The target was a STAS/SEC14 domain-containing protein from Flavobacteriales, or possibly one domain of it: MKYKFYKDIIETTGTIILGVMPEEEKINVLFRFGDSGWTPQKIQTLIEGVEHSKNKESDVSFDWQNEDVFFRSNKYGVFFVDLMKQRAGEKSKKQDLDLNHDEFIKFLQDFKKFVEENS

The starting binder was a nanobody of 118 residues: EVQLVESGGGLVQAGGSLRLSCAASGFPVGLYDLGWYRQAPGKQRVVVASIDLFGDTKYPDSVKGRFTISRDNAKNTVYLQMNSLKPEDTAVYYCAKINVFDGSVDHWGQGTQVTVSS

Computed backbone of the complex, before any changes:
């Protein structure tokens, strides 16, 4: 996957946004990870959830969302829904992206490192 | 398999306090959204506290400031501290694992009775 990270500061409030700039159209949903309040610990919690969801003996998926994106991670992989597209009236009955666990964990590790360096 | 086992219910006088415990197995409580619900006789089951995977909590106005949800990840246990109890808090209290996507409950505990006498 090709992506970069960005830091933005909302001038009127001083709010720091840490986010993802996809460089491939097929992963555009990852743009929705841009948010305020990211910490390395929050990203580590997501990594641990995705790792735990690899357990083929468990029926329990690891699910997470913010206002703009949802993902489900289970023994089969990681499946993303763009909630902002749904609210805008775009087709939303299928997932917008599928990743294997290792692809998504690598992305989360890269994002965690960026957040560590820019927090 | 997912299991949620509540304990700590009982009879308490109005104005008193009670702490409920929910022992979880089959999943780590620190990675999921958990909640406490209650059901009074003849009424619907309603949420009284929730905690997300990042530790952020939510309460309805009817219990805000009186009830506190917390968890101990090392013991894999969720707690509900109930203070300033009122007779209208009388209900069966349930621990629940919450589905993040739609806010429904994936798994319920068996429940524990709380009775507040006037």
């Amino acid at each position: 996957m090709k992506y970069k990270f960005y830091k933005d500061i909302i001038e009127t409030t001083g709010t720091i946004i840490l986010g993802v700039m996809p460089e491939e159209e097929k992963i555009n949903v990852l743009f929705r990870f841009g948010d305020s309040g990211w910490t390395p610990q929050k990203i580590q919690t997501l990594i641990e959830g995705v790792e735990h969801s690899k357990n083929k003996e468990s029926d329990v998926s690891f699910d997470w969302q913010n206002e703009d994106v949802f993902f489900r991670s289970n023994k089969y992989g990681v499946f993303f829904v763009d909630l902002m597209k749904q609210r805008a009236g775009e087709k939303s009955k299928k997932q917008d992206l599928d990743l294997n666990h290792d692809e998504f964990i690598k992305f989360l590790q890269d994002f965690k490192k960026f957040v560590e360096e820019n927090s | 398999e997912v299991q949620l086992v509540e304990s700590g219910g009982g009879l308490v006088q109005a104005g008193g306090s009670l702490r409920l415990s929910c022992a979880a197995s089959g999943f780590p409580v620190g990675l999921y959204d958990l909640g406490w619900y209650r059901q009074a006789p003849g009424k619907q089951r309603v949420v009284v506290a929730s905690i997300d995977l990042f530790g952020d909590t939510k309460y309805p106005d009817s219990v805000k400031g009186r009830f506190t949800i917390s968890r101990d990840n090392a013991k894999n246990t969720v707690y509900l501290q109930m203070n300033s109890l009122k007779p209208e808090d009388t209900a069966v209290y349930y621990c629940a694992k919450i589905n993040v996507f739609d806010g429904s409950v994936d798994h319920w505990g068996q429940g524990t009775q709380v009775t507040v006498s006037s």

The site combined a helical stretch of the target, from Lys42 to His52, with strand residues including Phe62, Trp64 and Phe70, and all three of the nanobody's binding loops (CDR1, CDR2 and CDR3) reached it. Residues are numbered sequentially along each chain, not by an antibody scheme. All structures and binding outcomes described here were predicted, and none was measured. Each step made a change to the best design so far, termed the baseline, and was judged against it.

In the first step, Leu31Gly was predicted to weaken binding greatly. Leu31, in CDR1, had rested against Glu48, Gly49 and His52 of the target helix, and the variant could not be placed reliably on the target. The leucine probably filled the hollow over Gly49, which a binder glycine would leave empty.

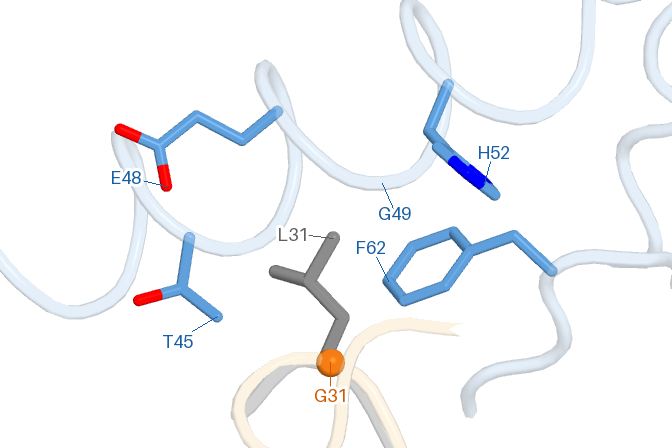
Leu31Gly is overlaid on the baseline pose, with the old residue in gray, the new in orange, and target Thr45, Glu48, Gly49, His52 and Phe62 in blue. In every panel, a dashed line is a polar contact in that particular model; the discussion ignores those that don't recur across predictions.

Phe54Trp amounted to a large setback in modelled binding. In CDR2, Phe54 had lain among target Lys42, Thr45, Leu46 and Trp64, where helix met strand. Tryptophan preserved the aromatic character but gave no dependable complex, suggesting that its double ring was too large for the space.

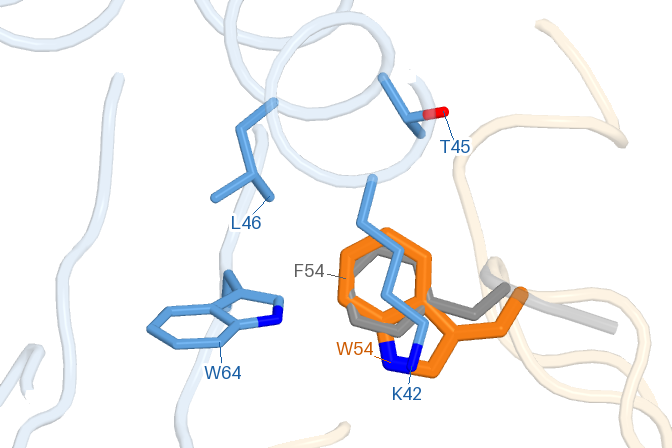
Phe54Trp is shown with target Lys42, Thr45, Leu46 and Trp64.

With Phe54Asp, predicted affinity fell sharply. The ring that had met target Leu46 and Trp64 gave way to a short, charged side chain, and the binding mode became uncertain. A carboxylate is costly to remove from water and would presumably recover little of the lost packing.

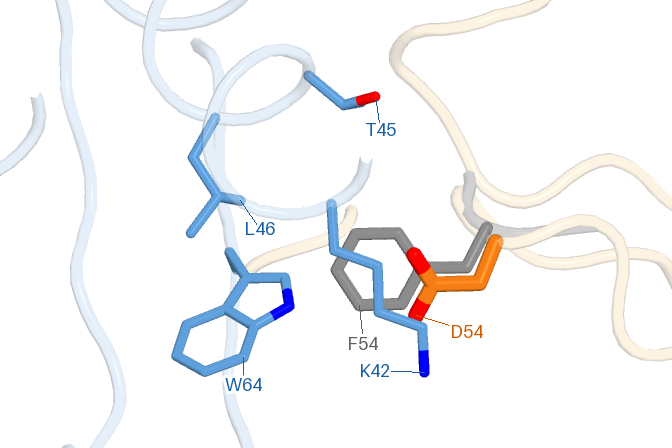
Phe54Asp is overlaid on the baseline pose beside target Lys42, Thr45, Leu46 and Trp64.

According to the prediction, the Val100Tyr variant bound far worse than the baseline. Val100, in CDR3, had made a compact nonpolar contact with target Trp64, whereas no convincing arrangement emerged with tyrosine. The much longer side chain may have found no room against the strand.

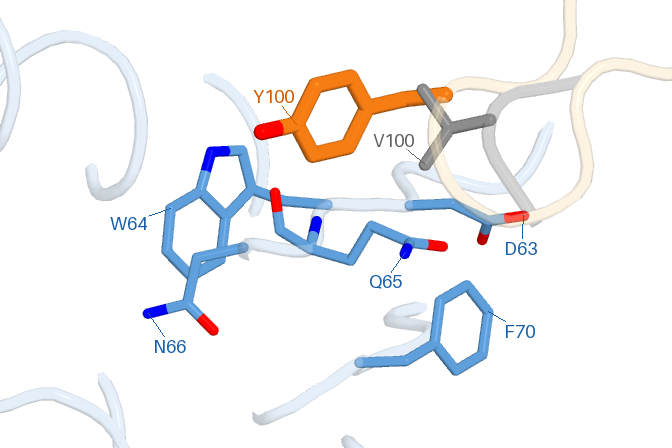
Val100Tyr is superimposed on the baseline pose with target Asp63, Trp64, Gln65, Asn66 and Phe70.

For the Gly30Asp variant, binding was expected to deteriorate severely. Gly30, in CDR1, had only grazed target Thr45, and the variant had no trustworthy placement, so the contacts offered little explanation. One possibility was repulsion between the new carboxylate and Glu48 on the target helix.

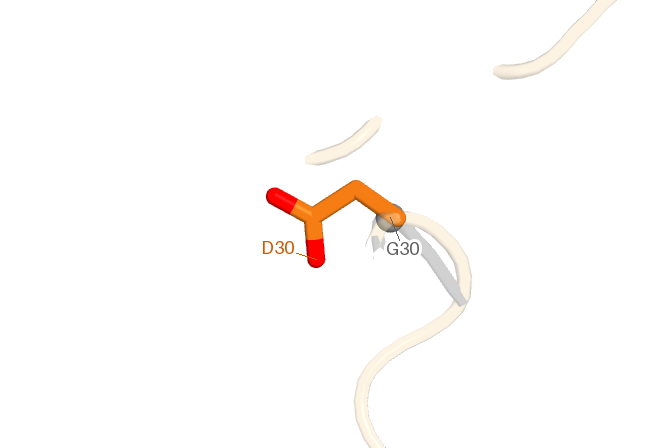
Gly30Asp is overlaid on the baseline pose, with no target residue near enough to be drawn.

Leu31Lys greatly weakened computed binding. The leucine's fit against target Glu48, Gly49 and His52 was replaced by no well-defined interface. Although lysine could in principle pair with Glu48, the position appeared to need a branched, nonpolar group more than a complementary charge.

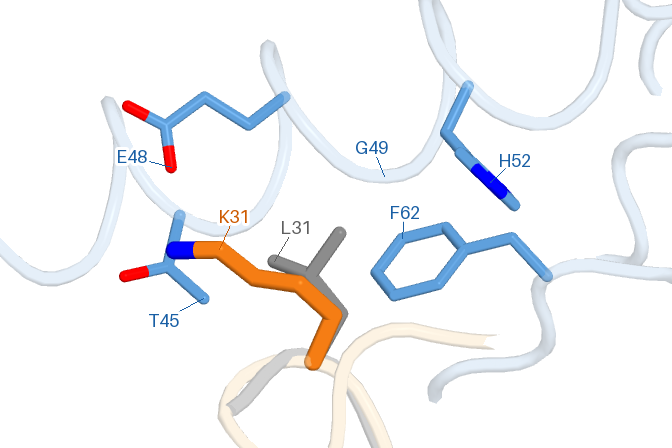
Leu31Lys is laid onto the baseline pose beside target Thr45, Glu48, Gly49, His52 and Phe62.

The prediction for Leu53Ile was a setback. Leu53, in CDR2, had bridged target Thr45 on the helix and Phe62 and Trp64 on the strand, while the variant's position was unresolved. Isoleucine has the same size and similar hydrophobicity but branches nearer the backbone, so the loss probably reflected shape.

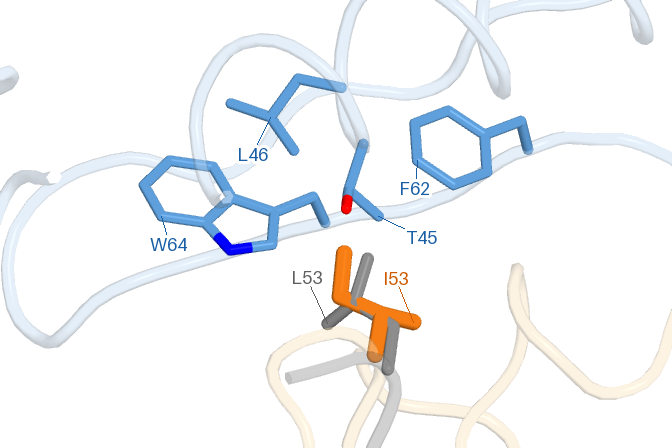
Leu53Ile is shown with target Thr45, Leu46, Phe62 and Trp64.

After Leu31Phe, modelled affinity was much lower. Phenylalanine kept the position nonpolar, yet yielded no credible counterpart to the leucine's contacts with target Glu48, Gly49 and His52. Taken with the glycine and lysine variants, this suggested that the helix surface selected for size and shape as well as hydrophobicity.

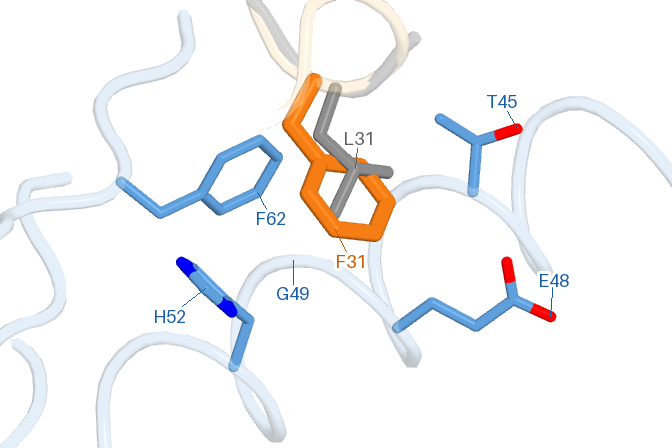
Leu31Phe appears beside target Thr45, Glu48, Gly49, His52 and Phe62.

The Val100Ile variant was predicted to bind far less well than the baseline. Only one methylene group was added to the side chain that had touched target Trp64, but the complex could no longer be modelled with confidence. As with tyrosine, the likeliest reading was that little spare room existed there.

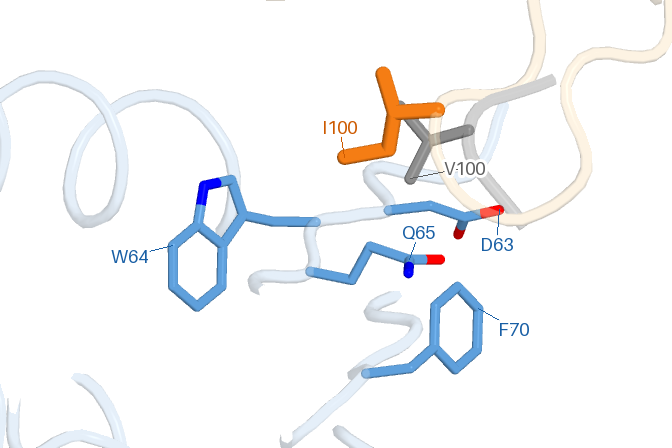
Val100Ile is overlaid on the baseline pose with target Asp63, Trp64, Gln65 and Phe70.

For Phe54Glu, expected binding deteriorated steeply. Glutamate reaches further than aspartate and might have paired with target Lys42, one of the phenylalanine's neighbors, but no settled orientation resulted. A charged group again seemed a poor substitute for a ring beside target Leu46 and Trp64.

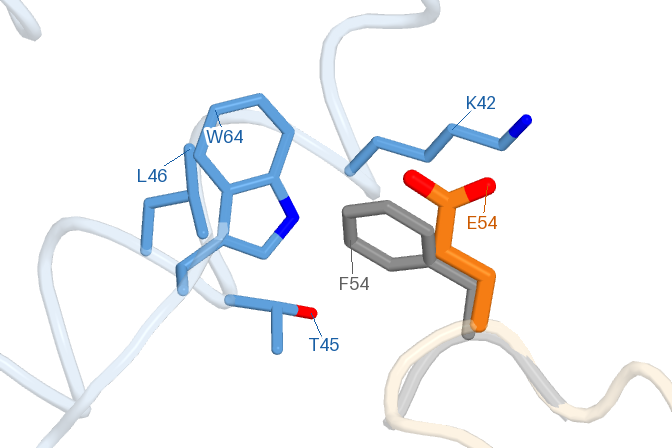
Phe54Glu is superimposed on the baseline pose with target Lys42, Thr45, Leu46 and Trp64.

Phe54Tyr weakened predicted binding by a wide margin. The ring that had sat among target Lys42, Thr45, Leu46 and Trp64 gained only a hydroxyl, yet the binder's placement became unreliable. That hydroxyl may have crowded the pocket or been buried without a hydrogen-bonding partner.

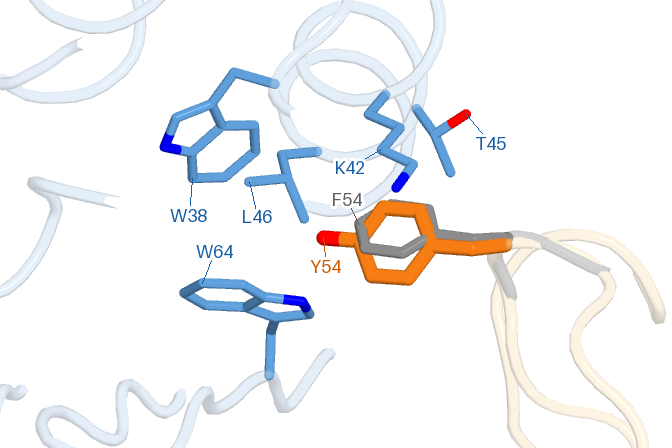
Phe54Tyr is laid onto the baseline pose beside target Trp38, Lys42, Thr45, Leu46 and Trp64.

Gly30His represented an improvement in computed binding. Where glycine had merely brushed target Thr45, histidine lay against Glu48 and formed a hydrogen bond with it. An imidazole can donate such a bond to a carboxylate, which would plausibly explain why histidine helped where the negatively charged aspartate had not. His30 was carried forward in the new baseline.

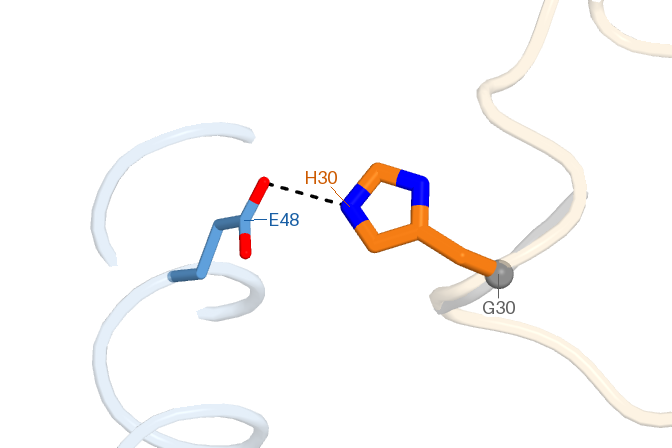
Gly30His is shown with target Glu48.

With Leu53Asn, predicted affinity dropped far below the baseline. The leucine's contacts with target Thr45, Phe62 and Trp64 gave way to an undetermined binding mode. Asparagine resembles leucine in outline but ends in a polar amide, which was probably ill suited to a surface formed largely by aromatic rings.

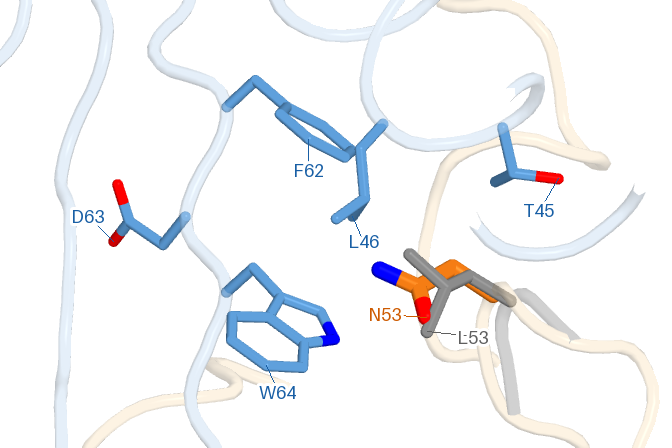
Leu53Asn appears with target Thr45, Leu46, Phe62, Asp63 and Trp64.

According to the prediction, the Phe101Arg variant bound better than the baseline. This CDR3 residue leaned on target Phe70 both before and after the change, so the contacts did not account for the gain. The position may have been partly exposed to water and better served by a polar side chain. The baseline became Gly30His + Phe101Arg.

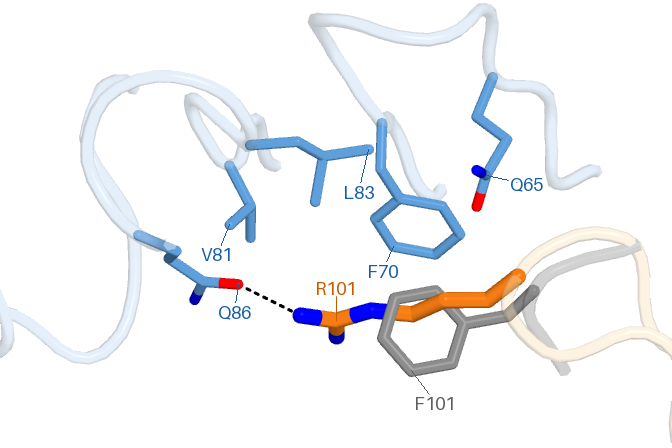
Phe101Arg is shown with target Gln65, Phe70, Val81, Leu83 and Gln86.

For the Arg101Ser variant, binding was expected to persist about unchanged. Serine still met target Phe70, as arginine had, which implied that neither length nor positive charge was essential and was consistent with a general preference for polarity. Arg101 remained in the baseline.

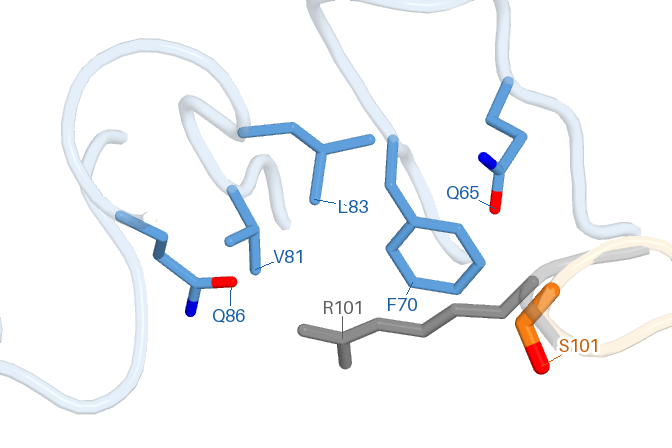
Arg101Ser appears beside target Gln65, Phe70, Val81, Leu83 and Gln86.

Tyr32His improved modelled binding. In the baseline, Tyr32 of CDR1 had lain against target Val60 and Phe62 and formed a hydrogen bond to the backbone of Ser61. Histidine only skimmed Val60 and Ser61, but the binder's Val100 gained a contact with target Gln65. The smaller ring may have let CDR3 settle closer to the strand, although the local contacts alone did not explain the result. His32 joined the baseline.

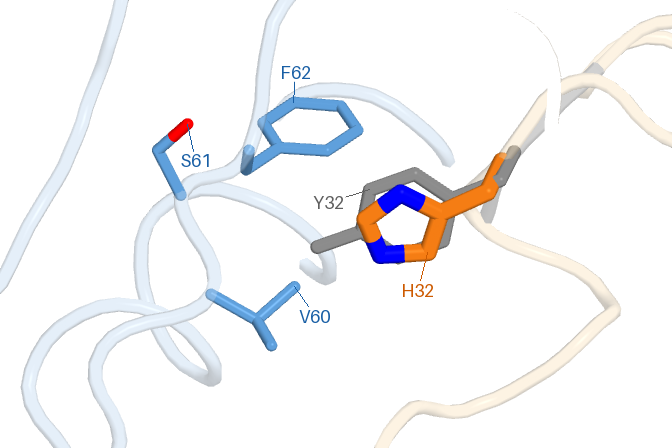
Tyr32His is shown with target Val60, Ser61 and Phe62.

Phe54Thr was a major setback in predicted binding. Small and partly polar, threonine presumably could not span the space between target Lys42, Thr45, Leu46 and Trp64 as phenylalanine had, and no reliable complex was obtained. Larger, smaller and charged replacements had thus all fared much worse at this position.

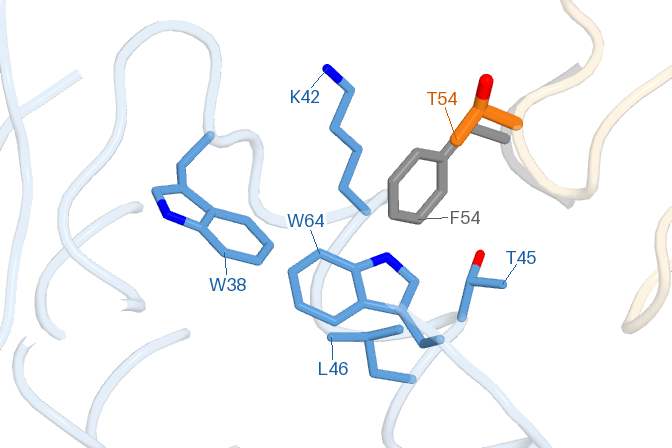
Phe54Thr appears with target Trp38, Lys42, Thr45, Leu46 and Trp64.

The best design of the series was Gly30His + Tyr32His + Phe101Arg: EVQLVESGGGLVQAGGSLRLSCAASGFPVHLHDLGWYRQAPGKQRVVVASIDLFGDTKYPDSVKGRFTISRDNAKNTVYLQMNSLKPEDTAVYYCAKINVRDGSVDHWGQGTQVTVSS

It was predicted to bind far better than the starting nanobody, and its interface was modelled with confidence. In that complex, the binder's Pro28 still rested on target His52, Leu31 also reached target Phe62, and Arg101 formed a hydrogen bond with target Gln86.

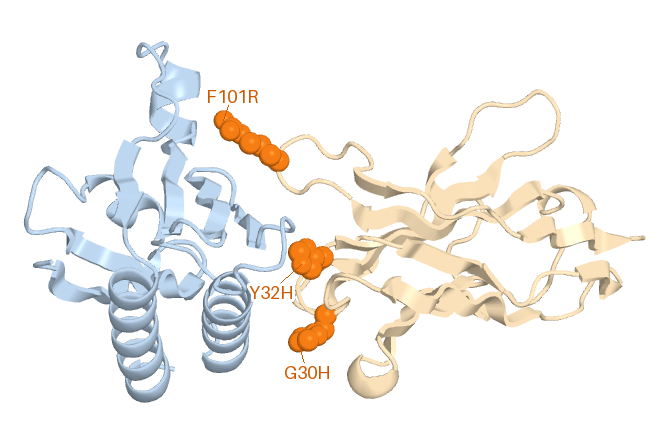
The whole final complex is shown with the target in pale blue, the binder in pale orange, and the side chains changed by Gly30His + Tyr32His + Phe101Arg as orange spheres.

Overall, the predictions favored a binder whose interface was carried by four closely fitted nonpolar side chains. These were leucine at 31 against the target helix around Gly49, leucine at 53 across target Thr45, Phe62 and Trp64, phenylalanine at 54 between the helix and Trp64, and valine at 100 along target Asp63 to Gln65. Around this core they favored polar residues: a hydrogen-bonding histidine at 30 facing target Glu48, histidine over tyrosine at 32, and arginine or serine over phenylalanine at 101. The features to avoid were an acidic side chain at 30, charge or lost bulk at 31 and 54, a polar amide at 53, and added bulk at 31, 54 or 100. Within the core, even a shifted branch, an extra methylene or a single hydroxyl lowered predicted binding.